# Ranked nanobody variants against an Actinomycetes BD-FAE-like domain-containing protein

Target sequence: MSAHVFAEPAGSGPLRLDLHLPTAHDPLGSLPPLVVFVHGGGWRAGDRGTFVPTMHGEPSPFARIAAAGMAVASVDYRLSGDAVFPAQVDDVRAALAWLRAHAGDLGVDGSRVVLWGESAGATLAALVALEPDSGVSGLVDWYGPADLEALAAALGQSADPATREAGWLGHPISADPARARAASPRHQVRPGAPPTLIAHGLADEAVPHSQSELFAATLTGVGAPVELTLVPAAGHLWQGDVDRDSLLEAAIAFCVRVLR

Starting nanobody: QLQLVESGGGLVQPGGSLRLSCEASGSIFSKLFLAWYRQAPGKQRELVAWINNVGESGYADSVKGRFTISRDNAKNTVYLQMNSLRPEDTAIYYCAAIDHGSEAPTTHWGKGTPVTVSS

Computed backbone of the complex, before any changes:
Amino acid sequence: MSAHVFAEPAGSGPLRLDLHLPTAHDPLGSLPPLVVFVHGGGWRAGDRGTFVPTMHGEPSPFARIAAAGMAVASVDYRLSGDAVFPAQVDDVRAALAWLRAHAGDLGVDGSRVVLWGESAGATLAALVALEPDSGVSGLVDWYGPADLEALAAALGQSADPATREAGWLGHPISADPARARAASPRHQVRPGAPPTLIAHGLADEAVPHSQSELFAATLTGVGAPVELTLVPAAGHLWQGDVDRDSLLEAAIAFCVRVLR
Amino acid sequence: QLQLVESGGGLVQPGGSLRLSCEASGSIFSKLFLAWYRQAPGKQRELVAWINNVGESGYADSVKGRFTISRDNAKNTVYLQMNSLRPEDTAIYYCAAIDHGSEAPTTHWGKGTPVTVSS
């Protein structure tokens, strides 16, 4: 694991990423492909050091992904207490650009990339992956908000300035619906979207699983490959009696398939 | 812990002006989301104007062009300049603040300052 500064936004301290290199070699001499991991925390908390708060132990999830033959970059981004949308999207985009520009020196193949996000990080990963020129090979979306207007409407929170979404946007959802749509991955879907794996707990009370169902339906509607897994009894962050190892291995297998 | 004290309300004729002030203490002022709400009798409290931690601002349609929100970080104060006042602007005006950098953000409210616009 090595730490790197990838950006220094004005008025902010440096943004860092941790790079985890695989120890296994490709017998054909290829450089390993890249997974870029984007942490959750409601855009207001979290850092590059934590995968999912409920998933800890030895070997770490980062080490397990690396053991499958992929480099893993876990990235910081500016938190909503310091900056508002689109700053976090810009930071994830900057991390990806930095990794690609330094790919040779880092010993990674920057042309084969999966973005993998959880919760708020899944929203950010999806927004970057869905950009027309992203060149991303796949997206892993763990329980991410996909449609902020639908989320706020379902919870009666459209005018509430204190929500995590309002903090991220810098205003209540209802104060600028066009901006809320711009921050919603569902509204960025177009033909040519990358293969996407979506997983969501049926008991998730922080982000209703209907968010992932809606995102999957939108991807299907444009002909994009999508796999949706709804996990019984799982809460947000895979809380509850959940086979977290199986979920991790399924996401790793997806990454291996799309990064061939 | 976060305290908000409003001032500047009162009685004014239609077409007149008032400037509301809200002084905040107990948090880092420059990082606050700041807003003015109002509540007329028998109505729900409504967002009037806001200014966020990065200096972007916005207004309810009913007040655009007449009201201006601003803040002075040196004085820890947010202002609402209200011009071309109308009877329908009559309400209790509340200052609101949120520290989105905190672990559990919640809306902090002032006690309110009444504004009456009467012909």

The site on this BD-FAE-like protein comprised target R44, the S80–V84 loop, and loops and helices between A159 and R179. All three nanobody CDRs contacted it, as did framework residue L47. Numbering is sequential along each chain and follows no antibody scheme.

All structures and binding outcomes were computed, not measured. Each candidate was made from, and compared with, the best design at that point, called the template. Substitutions were always in the binder.

## W50→L

W50, in CDR2, lay against target H171. Introduced into this binder, W50→L was a predicted setback for binding.

Leucine touched target P161 instead. Binder F33 shifted its contacts, and binder E56 lost its salt bridge to target R179, suggesting that the large indole helped hold neighbouring residues in register.

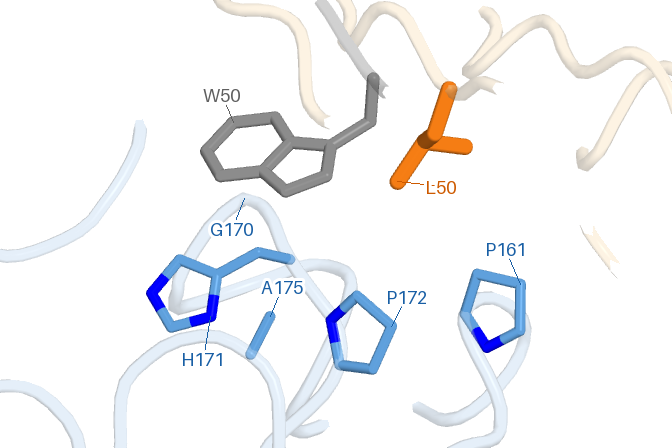
W50→L near target P161, H171 and P172, with the old side chain gray, the new one orange and target residues blue. In every panel, a dashed line is a polar contact in that particular model; a bond that most other predictions lack is treated as absent in the text.

## F33→P + G101→R

F33, in CDR1, rested on target P161, G170 and P172, while G101, in CDR3, grazed target G81. The pair amounted to a severe downgrade in predicted binding.

No reliable binding pose emerged. Proline removes both an aromatic surface and a backbone NH, and arginine adds bulk and charge, so either could have been responsible.

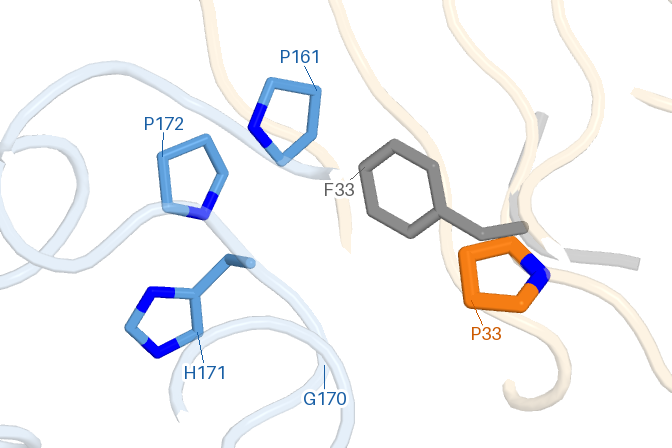
F33→P beside target P161, G170, H171 and P172.

## V54→Y

V54, in CDR2, made a nonpolar contact with target V84. The computed result of V54→Y was much poorer binding.

The complex could not be modelled with confidence. Tyrosine may have been too large for the space beside this target loop.

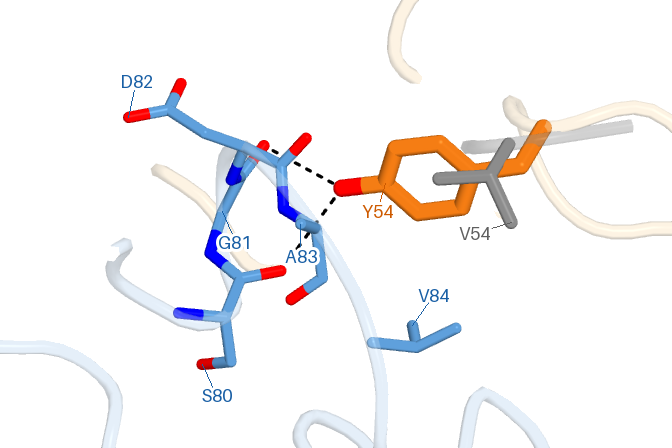
V54→Y alongside the target's S80–V84 loop.

## H100→F

H100, in CDR3, hydrogen-bonded to the backbone of target P161 and touched target A162 and G167. Versus the template, H100→F was predicted to bind far worse.

Its placement on the target was uncertain. Phenylalanine retains a ring but has no side-chain donor, making loss of the hydrogen bond a plausible cause.

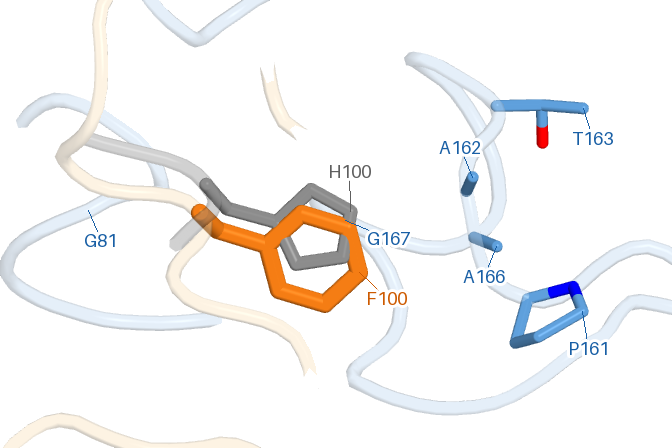
H100→F with target P161, A162 and G167.

## N53→I + E56→W

In CDR2, N53 hydrogen-bonded to the backbone of target S80 and G81, and E56 formed a salt bridge with target R179. Introduced together, the substitutions improved predicted binding, and this candidate became the template.

I53 lay against target D82, and W56 against target V84 and R179. Binder W50 gained contact with target A175, while binder F33 lost target G170. Burial of nonpolar surface probably outweighed the lost polar bonds, which compete with water, although neither substitution was tested alone.

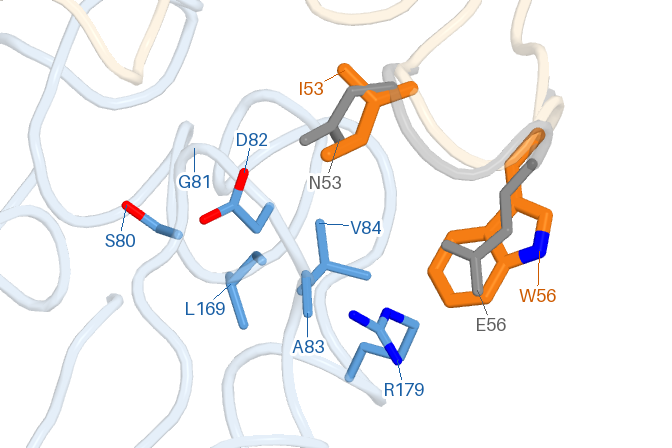
N53→I + E56→W near target S80–V84 and R179.

## T107→W

T107, in CDR3, made only marginal contact with target A162. T107→W represented a downgrade to modelled binding.

Tryptophan reached target P161 and A162, but binder I98 lost target P161 and binder W50 lost target A175. The added bulk appeared to gain its contacts at the expense of existing ones.

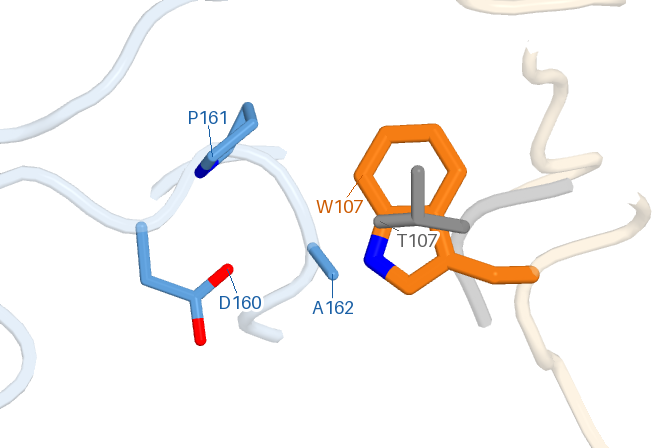
T107→W beside target D160, P161 and A162.

## K31→T + T107→V

K31, in CDR1, formed a salt bridge with target D82, while T107 skirted target A162. The net prediction for this pair was much poorer binding.

T31 hydrogen-bonded to target R44 through both backbone and side chain and touched target G81, and binder F33 regained target G170. V107 remained peripheral. Loss of the charge pair was the likelier cause, though the two effects were not separated.

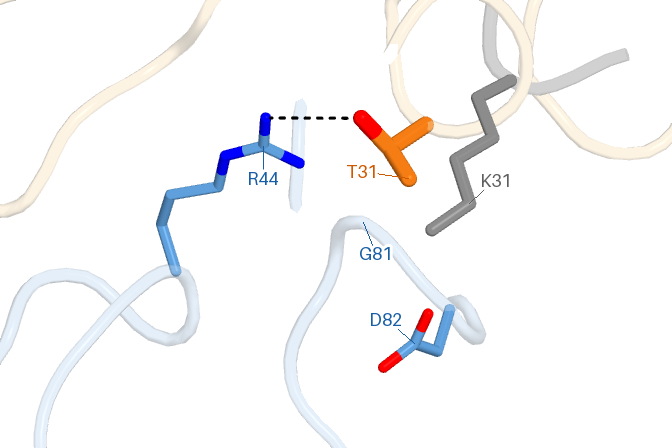
K31→T with target R44, G81 and D82.

## I53→V

I53, in CDR2, rested against target D82. Relative to the template, I53→V was expected to bind worse.

Valine kept no consistent contact with the target. It is also branched and nonpolar but one carbon smaller, which suggested that reach mattered here.

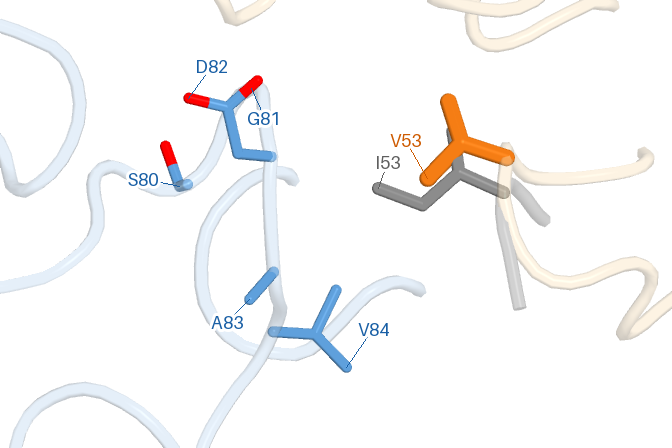
I53→V alongside target S80–V84.

## H100→Y

H100 still bonded to the backbone of target P161 and contacted target A162 and G167. In this binder, H100→Y was a predicted improvement for binding and was carried forward.

Tyrosine kept the hydrogen bond and the contact with target G167. The backbone of binder E103 now bonded to target R44, and binder P105 met target A162 and T163, although binder W50 lost target A175. Given the phenylalanine result on an earlier template, this position seemed to need a ring bearing a donor, with tyrosine perhaps seating CDR3 better than histidine.

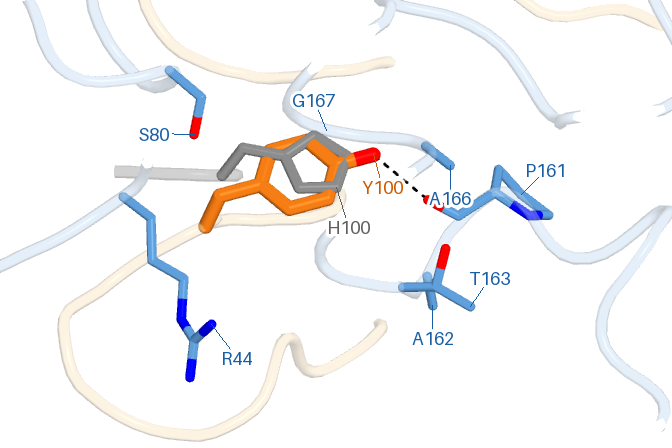
H100→Y among target R44, P161, A162 and G167.

## S102→G

S102, in CDR3, only brushed target R44. S102→G could be regarded as roughly neutral for predicted binding, and the template was retained.

Glycine made similarly faint contact, so the serine hydroxyl probably contributed little.

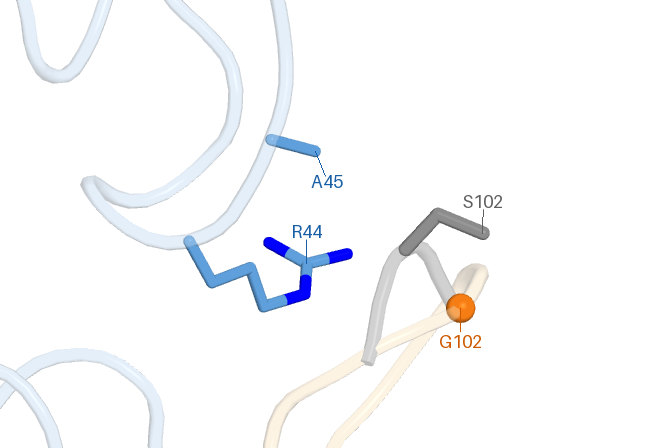
S102→G near target R44 and A45.

## G101→W

G101, in CDR3, had no persistent target contact in this template. For G101→W, the computed outcome was poorer binding.

Tryptophan scarcely reached target R44, and binder P105 gained target R164. These contacts did not explain the decline; the loop may have depended on glycine's backbone freedom.

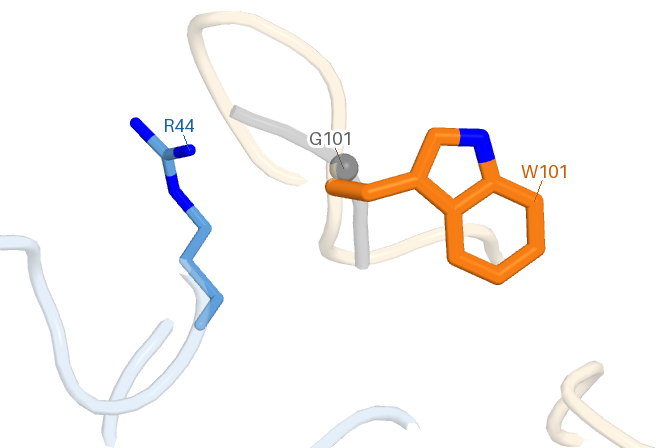
G101→W beside target R44.

## S102→M + A104→W

Both CDR3 residues lay at the fringe of target R44. Versus the template, the double variant was predicted to bind about equally well and was not adopted.

M102 made a backbone hydrogen bond to target R44, W104 grazed target R44 and R164, and binder L47 lost contact with target P161. Neither larger side chain packed firmly, consistent with positions at the edge of the interface.

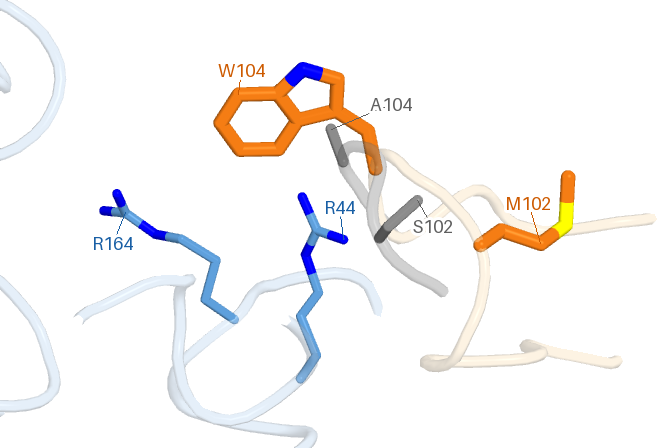
S102→M + A104→W near target R44 and R164, with the old binder superimposed on the new pose.

## W50→L + N52→Q

In CDR2, W50 covered target H171 and P172, while N52 touched target G170 and hydrogen-bonded to its backbone. Introduced together, these substitutions were a major setback for predicted binding.

No dependable pose was obtained. W50→L had already been unfavorable alone. The longer glutamine may also have misplaced the hydrogen-bonding amide, but its effect was not isolated.

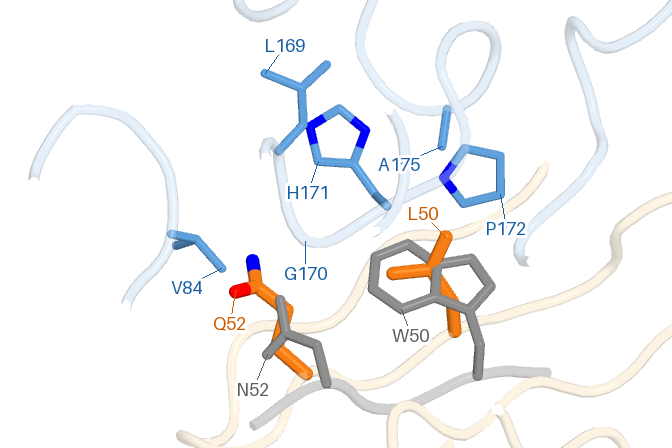
W50→L + N52→Q with target G170, H171, P172 and A175.

## Y100→N + E103→Y

Y100 bonded to the backbone of target P161 and lay on target G167, while the backbone of E103 bonded to target R44. The combination was a large downgrade to modelled binding.

N100 exchanged those partners for contact with target R44. Y103 kept the backbone bond and touched target G41. Binder I98 lost target P161, and added contacts by binder F33 and I53 did not compensate. Asparagine was probably too short to replace tyrosine, although E103→Y may have contributed.

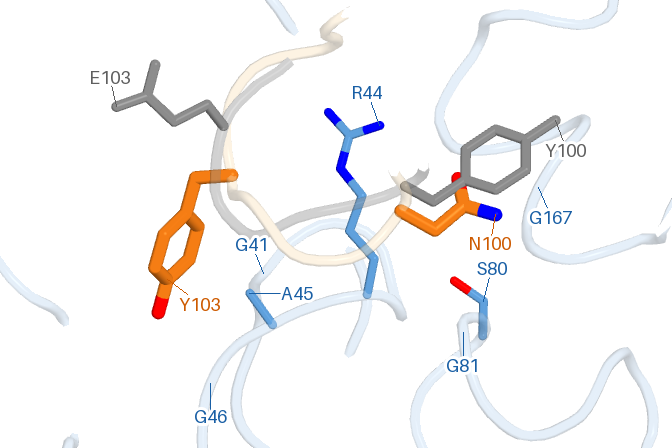
Y100→N + E103→Y among target G41, R44 and G167.

## P105→I

P105, in CDR3, sat against target A162 and T163. The prediction for P105→I was improved binding, making this candidate the template.

Isoleucine preserved those contacts and added target R44 and R164, while the backbone of binder Y100 gained a hydrogen bond to target R44. The branched side chain likely fitted against the nonpolar stretches of the arginines, and removing proline may have let the loop settle.

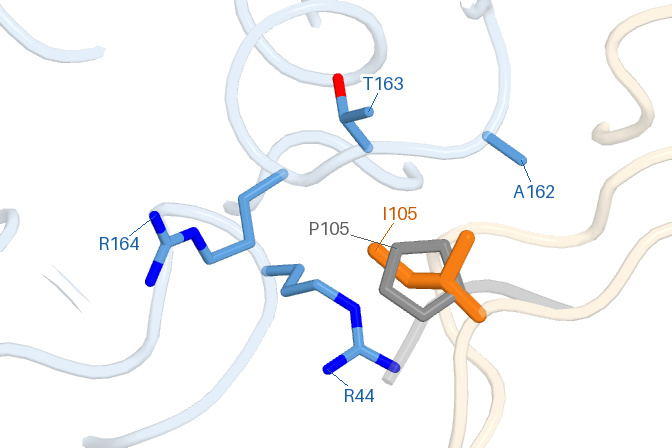
P105→I with target R44, A162, T163 and R164.

## I105→Q

I105 contacted target R44, A162, T163 and R164. Compared with the template, I105→Q was predicted to bind far worse.

Glutamine touched and hydrogen-bonded to target R44 but lost the other partners. The backbone bonds from binder Y100 and S102 to that arginine also disappeared. A polar side chain apparently could not replace the packing that supported this loop.

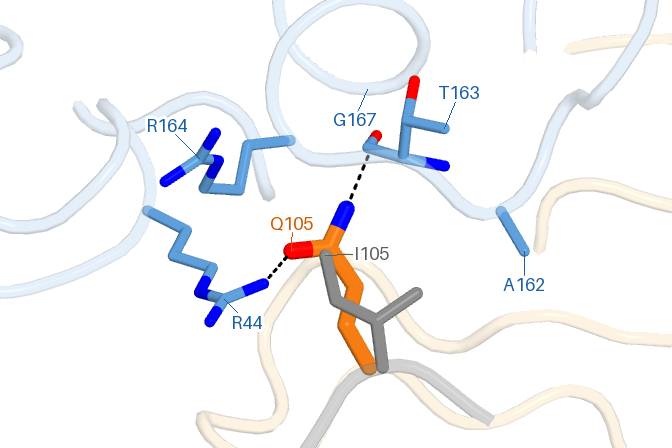
I105→Q near target R44, A162–R164 and G167.

## K31→R

K31 paired with the carboxylate of target D82. Introduced into this binder, K31→R was essentially neutral for predicted binding, and lysine was kept.

Arginine preserved the salt bridge, suggesting that positive charge mattered more than the shape of the group carrying it.

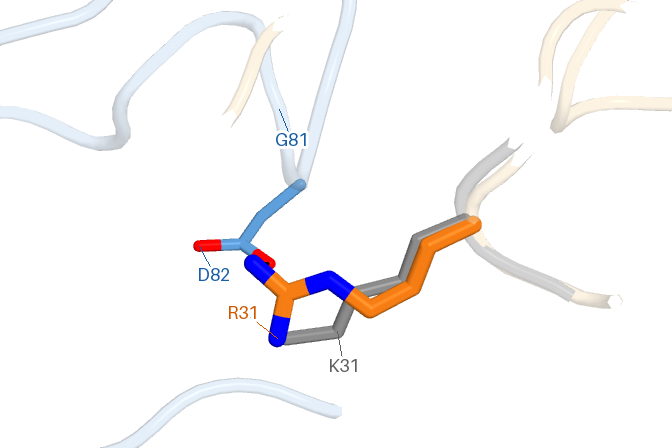
K31→R beside target G81 and D82.

## N53→I + E56→W + H100→Y + P105→I

The best design overall carried these four substitutions. It had a confidently modelled interface and was predicted to bind far better than the starting nanobody.

Final sequence: QLQLVESGGGLVQPGGSLRLSCEASGSIFSKLFLAWYRQAPGKQRELVAWINIVGWSGYADSVKGRFTISRDNAKNTVYLQMNSLRPEDTAIYYCAAIDYGSEAITTHWGKGTPVTVSS

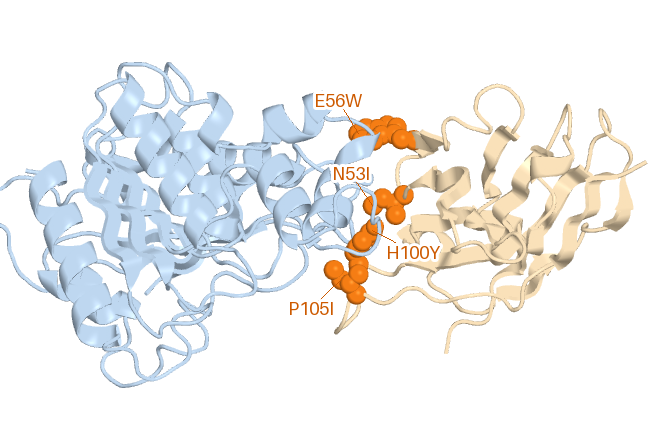
The final complex, with the target pale blue, the binder pale orange and the side chains that differ from the start as orange spheres.

## What the predictions favored

Along the target's S80–V84 loop, the predictions favored a positive charge at binder position 31, opposite target D82, and isoleucine over the shorter valine at 53. Isoleucine was adopted together with tryptophan at 56, which spanned target V84 and R179. Against target G170–A175, the best design retained the broad ring of binder W50 and the short amide of binder N52, while binder F33, L47 and I98 surrounded target P161.

In CDR3, the preferred residues were tyrosine at 100, a ring able to hydrogen-bond to the backbone of target P161, and nonpolar isoleucine at 105, against target R44 and A162–R164. Binder positions 100, 102 and 103 bonded to target R44 through their backbones, so loop shape probably mattered too. Positions 102 and 104 tolerated the substitutions tried.

The predictions argued against large aromatics at binder positions 54, 101 and 107, smaller side chains at 50 and 53, a ring without a donor at 100, and polar glutamine at 105. New contacts alone were a poor guide, since several candidates gained them while giving up interactions that appeared to matter more.